The target is an RNase H type-1 domain-containing protein.

Target sequence: MKKIDIYIYTLTHSRGRGPAVYKAVLEFIRSNGTPYTLEIDGFDLETTRNRITIQAAVMAMRRIKLNEAYEIRIHADSDYFARMLKGTKVYAQHEWKTAAGKEIANEDLWKQIYIFTQTNKVTADTDQMERYECRKELEEKLCSCTN

Starting minibinder sequence: EIPFFEPPTKEDAKIYAKNLKEFAKEKGVDPKVLEGLDTNDPKGVENKLYTLLAIPDIKDAIKLQKEIDKEVEEMRKKKAQ

Predicted structure:
Amino acid sequence: MKKIDIYIYTLTHSRGRGPAVYKAVLEFIRSNGTPYTLEIDGFDLETTRNRITIQAAVMAMRRIKLNEAYEIRIHADSDYFARMLKGTKVYAQHEWKTAAGKEIANEDLWKQIYIFTQTNKVTADTDQMERYECRKELEEKLCSCTN
Amino acid sequence: EIPFFEPPTKEDAKIYAKNLKEFAKEKGVDPKVLEGLDTNDPKGVENKLYTLLAIPDIKDAIKLQKEIDKEVEEMRKKKAQ
Repeated sequence: MKKIDIYIYTLTHSRGRGPAVYKAVLEFIRSNGTPYTLEIDGFDLETTRNRITIQAAVMAMRRIKLNEAYEIRIHADSDYFARMLKGTKVYAQHEWKTAAGKEIANEDLWKQIYIFTQTNKVTADTDQMERYECRKELEEKLCSCTN
Repeated sequence: EIPFFEPPTKEDAKIYAKNLKEFAKEKGVDPKVLEGLDTNDPKGVENKLYTLLAIPDIKDAIKLQKEIDKEVEEMRKKKAQ
């Protein structure tokens, strides 16, 4: 199974809902050992840190042609994302509801993540975030989109 | 060998814009979503693509991108002749 790495970087100054930006770097190592990278970015003026992280993952995985199954390894500094990703099958089995019968937060985006996990191996961790570090770029982008 | 859809070039922007307009019409999307679409601005048409795809069904998103990529390849083959 061929491997794809996705590095997700987000920035928001809001504790709750507010502006946020992201950059995702998709990396594929060719058979000759040389890397290929694709960068995407985006923003949302009214979102949360948790939600923009999921959005970045969805937008990144949509760039994958899906001609075959891949091992998609997502690197994001988000314990929330890693925990929710591990639980997507169970959430789907329970119709995206908590034990109390309430909808899981960000259900709309997690449903999209789930589709990718059905035909690919999708994992997440918080490792190797220094590889494409871009905080200064994100600070400039966040400033630009809020003015 | 590369498993990613490439971002559009300036030459690709008109193909993207045409396909975005057709998709929006087919799906009944409010045409105001595509206001300000500039066929000379490849980053702008790419941003509109992802705006449309962030809400719609992911299967439709993948289908649309595949149709665009096919048409771009056909255009590039013609130019290489």

Every structure and outcome described here is a computational prediction, and none comes from a laboratory measurement.

## Step 1: E6R

With the mutation E6R, predicted binding is reduced. Glu6, in the binder's N-terminal loop, hydrogen bonds to target Tyr36 and uses its backbone to bond to target Arg63. The arginine variant cannot be placed reliably on the target, perhaps because its positive charge is unwelcome near Arg63. The starting design remains the parent sequence, the best so far, on which the next mutation is made.

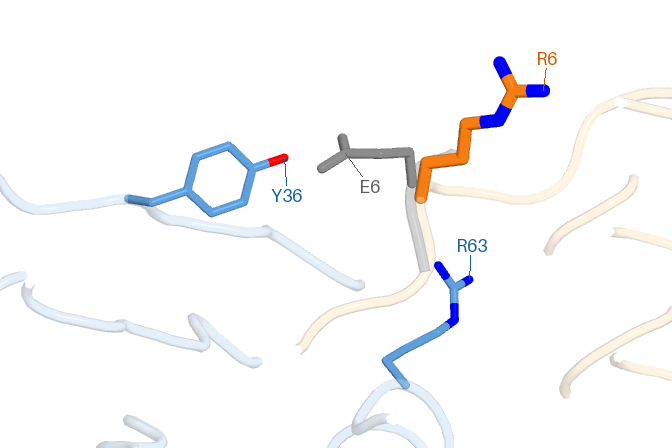
E6R near target Tyr36 and Arg63, with the old side chain in gray, the new one in orange and target residues in blue. Dashes in these pictures mark polar contacts in a single prediction; the text goes by what most predictions agree on, which may be fewer bonds.

## Step 2: F4D

F4D ranks far worse than the parent sequence. From the same loop, Phe4 nestles among target Ile4, Leu26, Glu27, Phe28, Tyr36, Leu38 and Ile64, a largely hydrophobic patch. With aspartate, no dependable binding mode emerges. A small carboxylate probably cannot fill the ring's space, and is costly to strip of water.

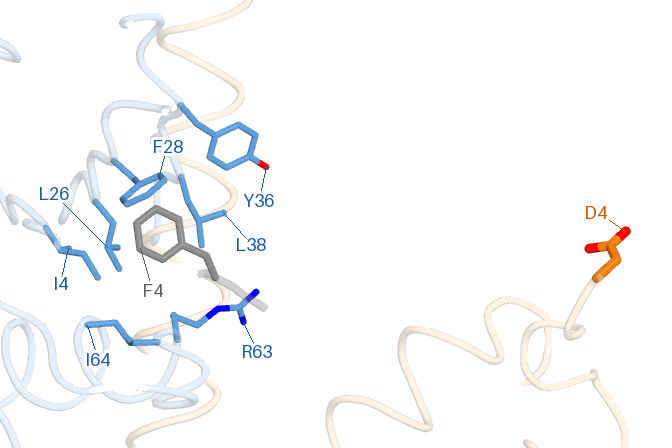
F4D among target Ile4, Leu26, Phe28, Tyr36, Leu38, Arg63 and Ile64.

## Step 3: F4Q+K66D

Combining F4Q+K66D gives a poorer predicted binder, whose placement is uncertain. Binder Lys66, in helix 3, has no consistent target contact in the parent sequence. Trading the Phe4 ring for a polar amide is therefore the likelier cause, although the pair does not separate the two effects.

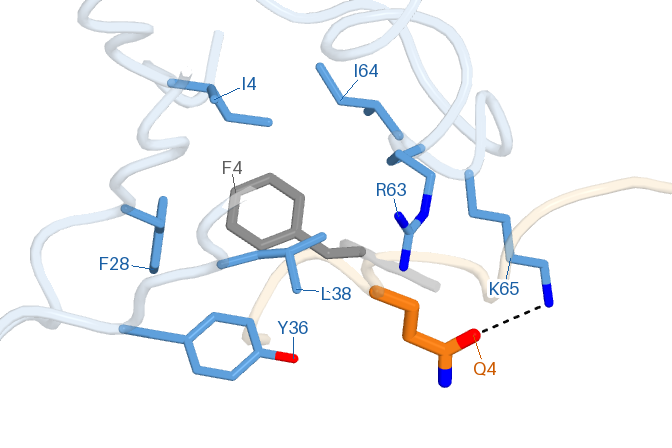
F4Q with target Ile4, Phe28, Tyr36, Leu38, Arg63, Ile64 and Lys65.

## Step 4: P7E

P7E leaves predicted binding essentially unchanged. Loop residue Pro7 rests against target Leu38, whereas glutamate only grazes target Ile40 and Arg63. Contacts appear elsewhere, including a salt bridge from binder Glu73 to target Lys65, but they bring no net advantage and the mutation is not kept.

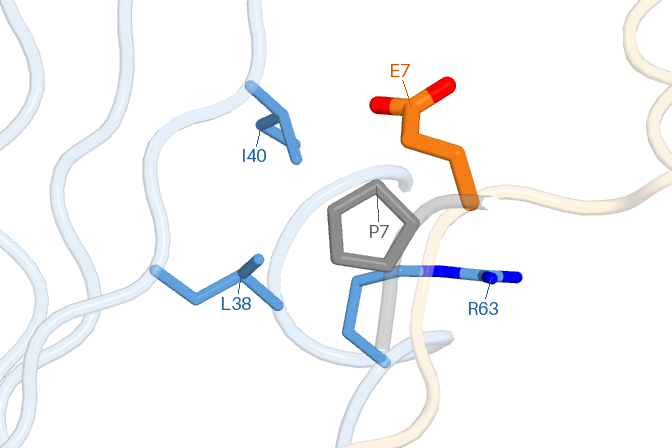
P7E beside target Leu38, Ile40 and Arg63.

## Step 5: P3F+N40G

The pair P3F+N40G ranks about level with the parent sequence and is set aside. Binder Pro3 lies against target Ile4, Phe28 and Tyr70 and shares a backbone hydrogen bond with target Lys65. Phenylalanine merely brushes target Arg63 and Lys65, but the binder shifts and its Ile2 takes over the proline's hydrophobic partners, which may compensate. Loop position 40 makes no lasting contact as either asparagine or glycine.

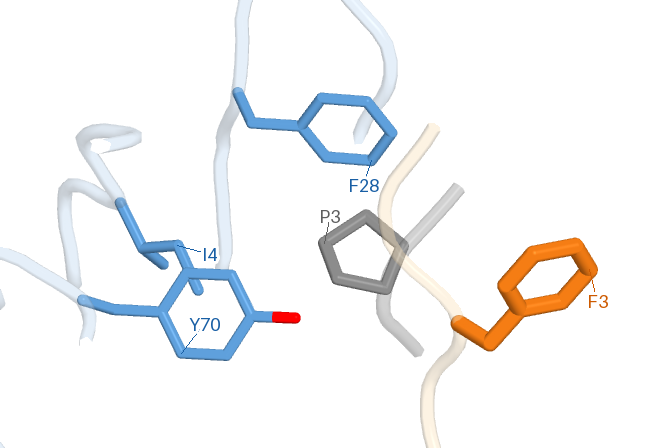
P3F with target Ile4, Phe28 and Tyr70.

## Step 6: A54F

After A54F, the modelled interface is about as good as before. Ala54, in binder helix 2, scarcely reaches target Gln112, while the larger phenylalanine leans on target Lys111 and Ile115. The added packing yields no evident benefit, so alanine stays.

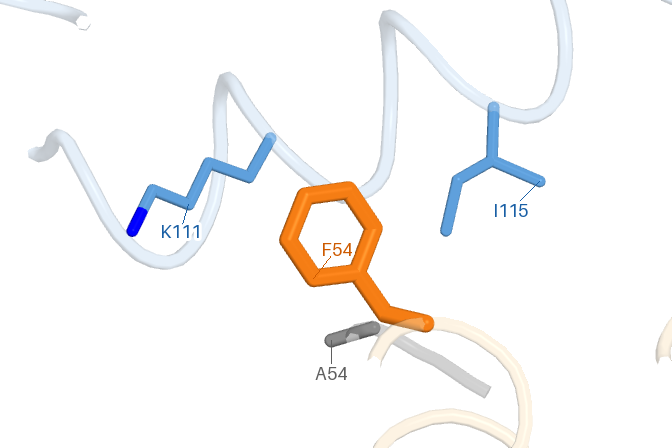
A54F next to target Lys111 and Ile115.

## Step 7: F4K

The modelled interface deteriorates with F4K. Where binder Phe4 fits into the hydrophobic patch around target Phe28 and Ile64, lysine gives no trustworthy arrangement. A positive charge thus fares poorly here, as a negative one does, suggesting that the site favors a nonpolar group.

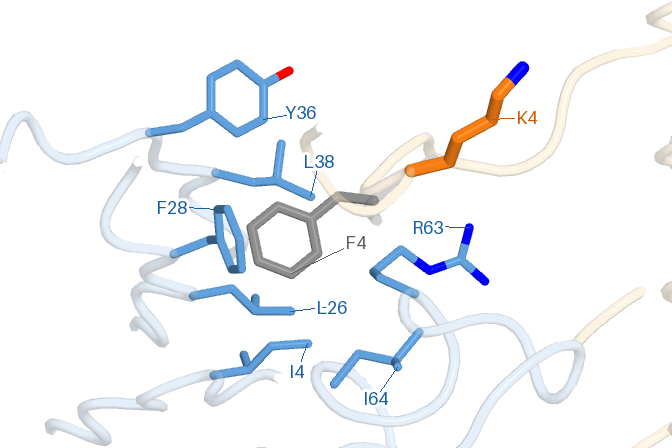
F4K among target Ile4, Leu26, Phe28, Tyr36, Leu38, Arg63 and Ile64.

## Step 8: P3E+A61E

Predicted binding is about the same with P3E+A61E, and the parent sequence stands. Binder Glu3 keeps the backbone bond to target Lys65 but gives up the proline's hydrophobic contacts. Again the binder moves, its Ile2 leaving target Arg30 and Tyr36 for Phe28, Ile64 and Tyr70. In helix 3, where Ala61 has no regular partner, Glu61 hydrogen bonds to target Gln112 and lies against Ile115. Gains and losses may cancel.

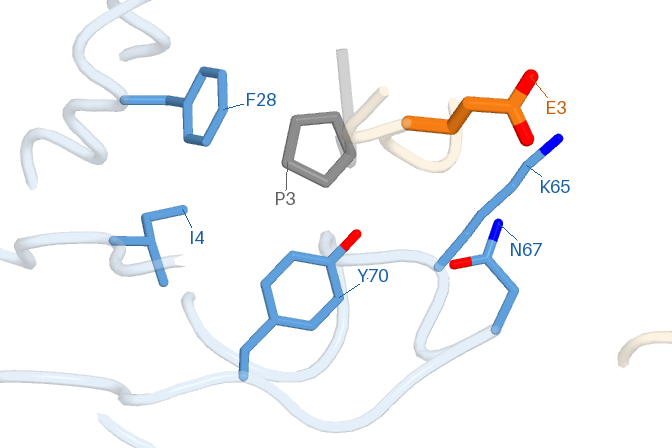
P3E with target Ile4, Phe28, Lys65, Asn67 and Tyr70.

## Step 9: E46G

E46G makes little difference to the ranking and is not adopted. Removing this helix 2 side chain abolishes a salt bridge to target Arg63. The binder repositions, with its Ile58 moving from target Ile115 to Thr119 and its Ile62 meeting target Leu66. The bridge seems dispensable here, possibly because other contacts make up for it.

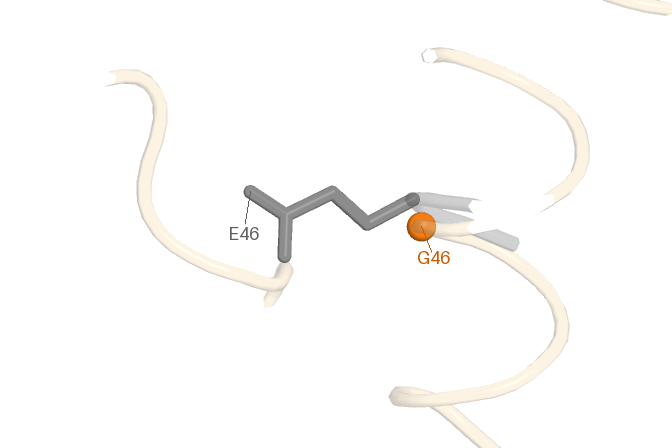
E46G, with no target residue near enough to be drawn.

## Step 10: F4E

F4E produces a poorer predicted binder. The variant has no well-defined position on the target, so the fate of the Phe4 contacts cannot be traced. Glutamate is longer than aspartate but equally charged, and presumably also mismatched to the hydrophobic patch.

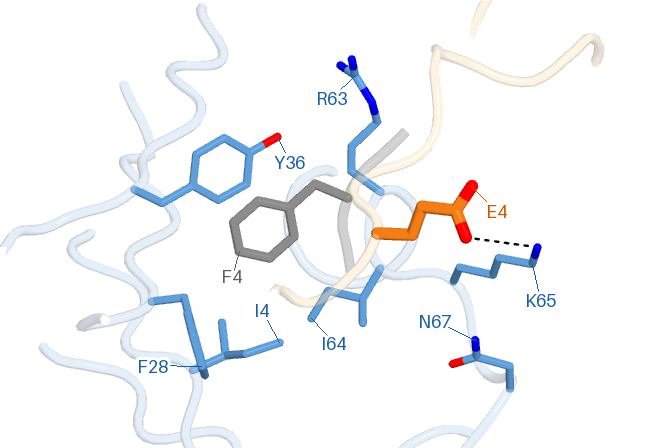
F4E with target Ile4, Phe28, Tyr36, Arg63, Ile64, Lys65 and Asn67.

## Step 11: P7D

With P7D, predicted binding is improved, and the variant becomes the parent sequence. The proline's contact with target Leu38 gives way to a salt bridge between Asp7 and target Arg63. Elsewhere, the backbone of binder Ile2 bonds to target Lys65, and binder Ile58 and Ile62 reach target Tyr114 and Gln118, respectively. Glutamate carries the same charge without forming this bridge, so the shorter aspartate may position its carboxylate more suitably.

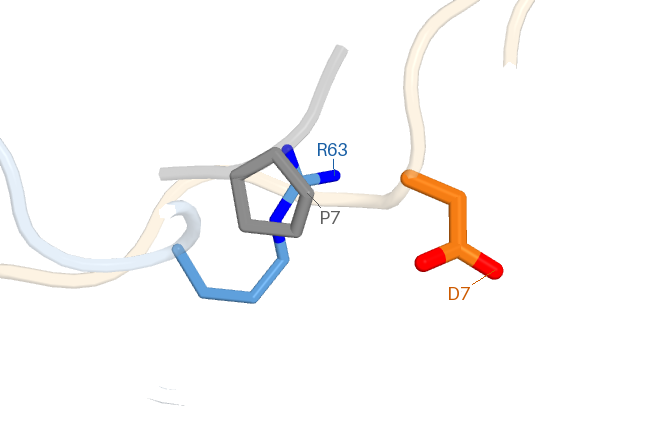
P7D beside target Arg63.

## Step 12: E6R

On the Asp7 background, E6R ranks far worse. Binder Glu6 now has only a glancing contact with target Arg63, yet the arginine variant again lacks a reliable placement. Lost contacts hardly explain so large a drop; repulsion from the added positive charge might.

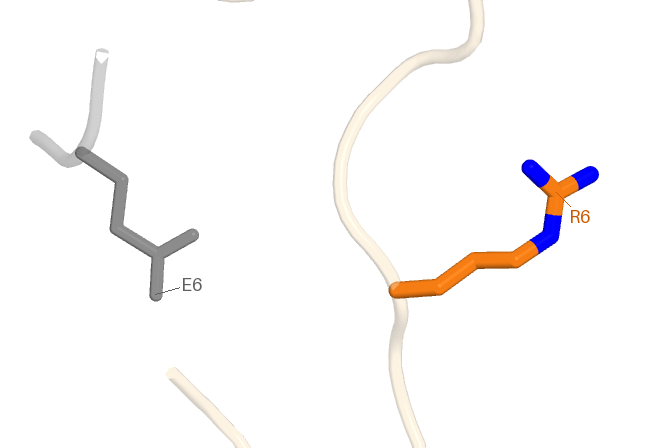
E6R, shown without target residues because none lies close enough.

## Step 13: I2L

I2L reduces predicted binding and is not retained. In the binder's loop, Ile2 touches target Arg30 and Tyr36, with a backbone hydrogen bond to Lys65. Leucine, which branches one carbon farther out, preserves these except for Arg30. Binder Phe4 also loses target Glu27, while binder Glu46 gains a salt bridge to target Arg62. In this background, the lost packing may outweigh that gain.

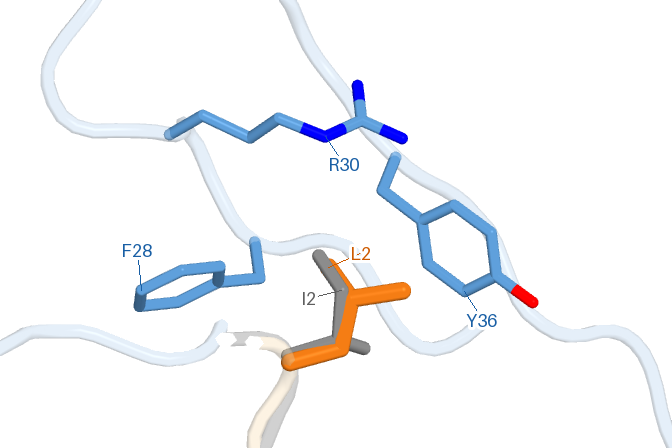
I2L near target Phe28, Arg30 and Tyr36.

## Step 14: Y50L

The modelled interface improves with Y50L, which joins P7D in the parent sequence. Tyr50, in binder helix 2, lies against target Arg62 and Phe116. Leucine instead meets Val58 and Arg62, and its backbone hydrogen bonds to target Gln112.

The surroundings change too: binder Glu46 and Asp69 form salt bridges with target Arg62, while binder Asn47 loses its hydrogen bond to that residue. A more compact hydrophobic side chain may let the helices settle so that these charges can pair.

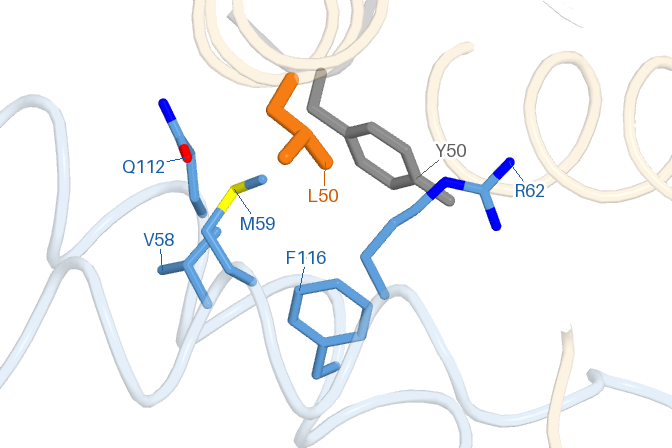
Y50L among target Val58, Met59, Arg62, Gln112 and Phe116.

## Step 15: F5K+I55G

F5K+I55G ranks worse. In the binder's loop, Lys5 keeps the backbone bonds that Phe5 makes to target Arg63, but packs against Arg63 instead of Lys65. Position 55 has no persistent target contact before or after, though glycine can loosen a helix. Consistent with a disturbed helix 2, binder Glu46 loses target Arg63, and Leu50 loses target Val58 and Gln112. Either mutation could be responsible.

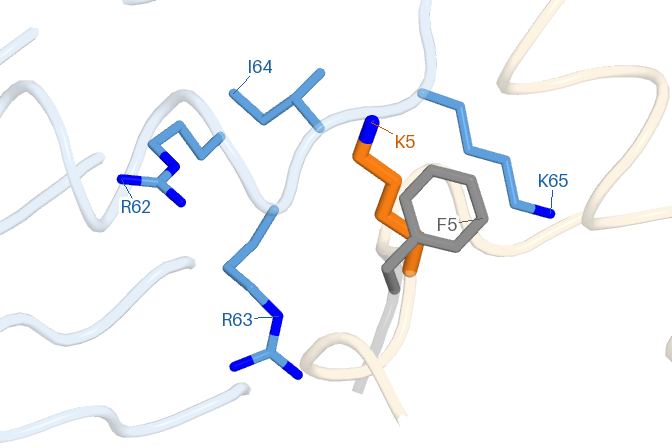
F5K alongside target Arg62, Arg63, Ile64 and Lys65.

## Step 16: I2L+D7P

Together, I2L+D7P give a better predicted binder, and both are carried forward. Binder Leu2 again keeps target Tyr36 and Lys65 while losing Arg30. The restored Pro7 rests on target Arg63 in place of the aspartate's salt bridge. In helix 2, Leu49 gains packing against target Arg62, and Leu50 against target Phe116.

This extra packing may account for the result. Since I2L alone ranks worse in step 13, and aspartate outranks proline in step 11, the preferences at these positions appear to depend on the rest of the sequence.

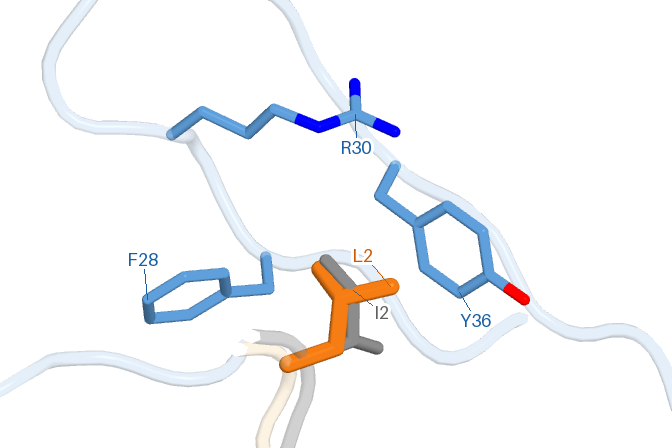
I2L with target Phe28, Arg30 and Tyr36.

## Step 17: P3W+K66M

Predicted binding is greatly reduced by P3W+K66M. In the parent sequence, Pro3 sits against target Ile4, Phe28 and Tyr70, and Lys66 now touches target Leu66. The variant yields no credible bound arrangement. Tryptophan may be too bulky for the loop to accommodate by shifting, as it does with phenylalanine or glutamate, but a contribution from K66M cannot be excluded.

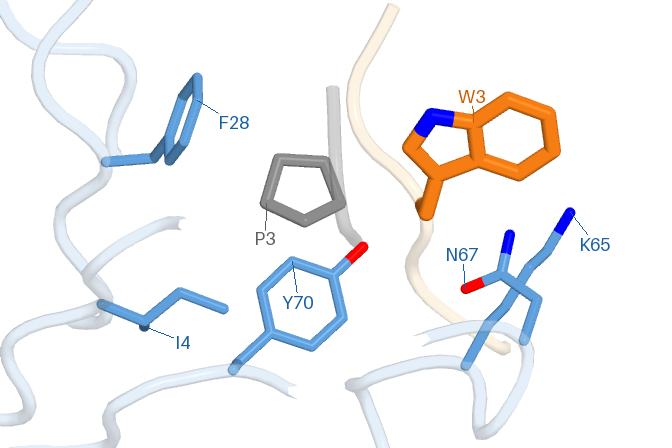
P3W with target Ile4, Phe28, Lys65, Asn67 and Tyr70.

## Step 18: E6R

When E6R is made in the current parent sequence, the modelled interface deteriorates sharply. Binder Glu6 here hydrogen bonds to target Tyr36 and, through its backbone, to Arg63; with arginine, the binding mode is once more uncertain. Poorer results in three backgrounds suggest that a long, positive side chain is ill suited to this spot.

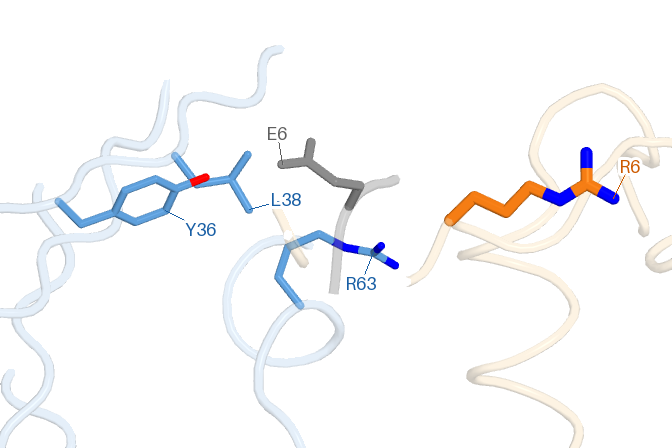
E6R near target Tyr36, Leu38 and Arg63.

## Step 19: L50V+T51H

L50V+T51H makes a far poorer predicted binder and is discarded. In helix 2, the shorter Val50 still touches target Val58, Arg62 and Gln112, but lacks the leucine's contact with Phe116 and its backbone bond to Gln112. Binder Thr51 only skims Gln112, whereas histidine hydrogen bonds to it and lies against target Leu109. Farther away, binder Pro7 loses target Arg63 and binder Tyr16 loses its bond to target Arg62. The helix may sit less well, though neither mutation can be singled out.

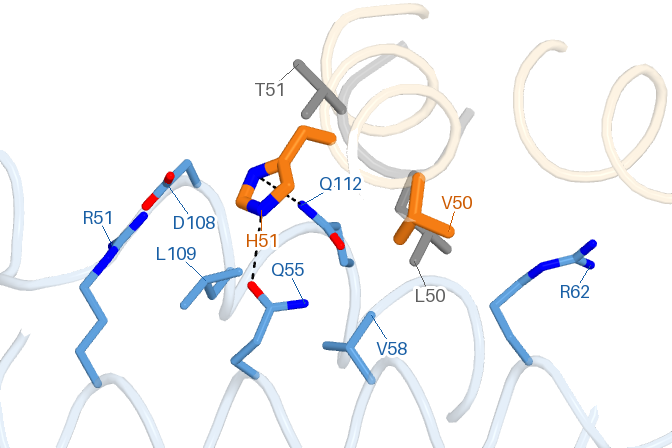
L50V+T51H with target Arg51, Gln55, Val58, Arg62, Asp108, Leu109 and Gln112.

## What the predictions favor

The best design is that of step 16. It ranks far better than the start and, with position 7 returned to proline, differs from it only by I2L+Y50L.

Final sequence: ELPFFEPPTKEDAKIYAKNLKEFAKEKGVDPKVLEGLDTNDPKGVENKLLTLLAIPDIKDAIKLQKEIDKEVEEMRKKKAQ

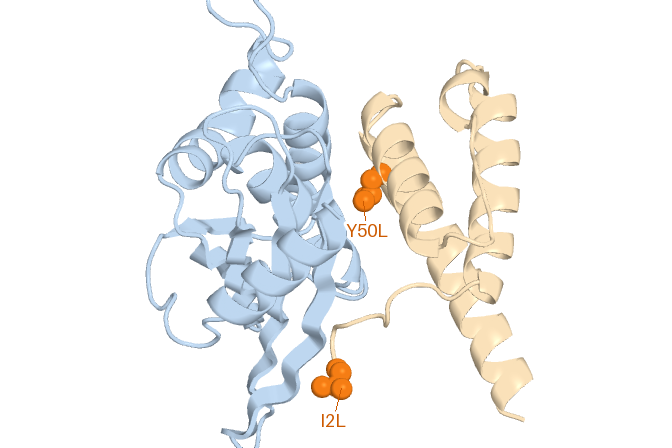
The whole final complex, with the target in pale blue, the binder in pale orange and the side chains of I2L+Y50L as orange spheres.

In the binder's N-terminal loop, the predictions favor a large hydrophobic side chain at position 4, where phenylalanine covers the patch around target Leu26, Phe28, Leu38 and Ile64. Every polar or charged replacement tried ranks worse. Glutamate suits position 6, near target Tyr36 and Arg63, and arginine is best avoided there. Binder residues 2, 3, 5 and 6 add backbone hydrogen bonds to target Arg63 or Lys65. Position 3 tolerates some change, although tryptophan is suspect, and the choices at positions 2 and 7 depend on context.

On helix 2, the predictions prefer leucine to tyrosine at position 50, facing target Val58, Arg62 and Phe116, and disfavor the combinations L50V+T51H and F5K+I55G. In the final model, the binder's acidic Glu46 and Asp69 pair with target Arg62, while its hydrophobic Ile58 and Ile62 lie along the target helix from Tyr114 to Thr119. The need for these residues is less established, and Glu46 is replaceable in the starting design. Overall, the predictions favor well-fitted nonpolar side chains at positions 4 and 50, with no added positive charge beside target Arg63.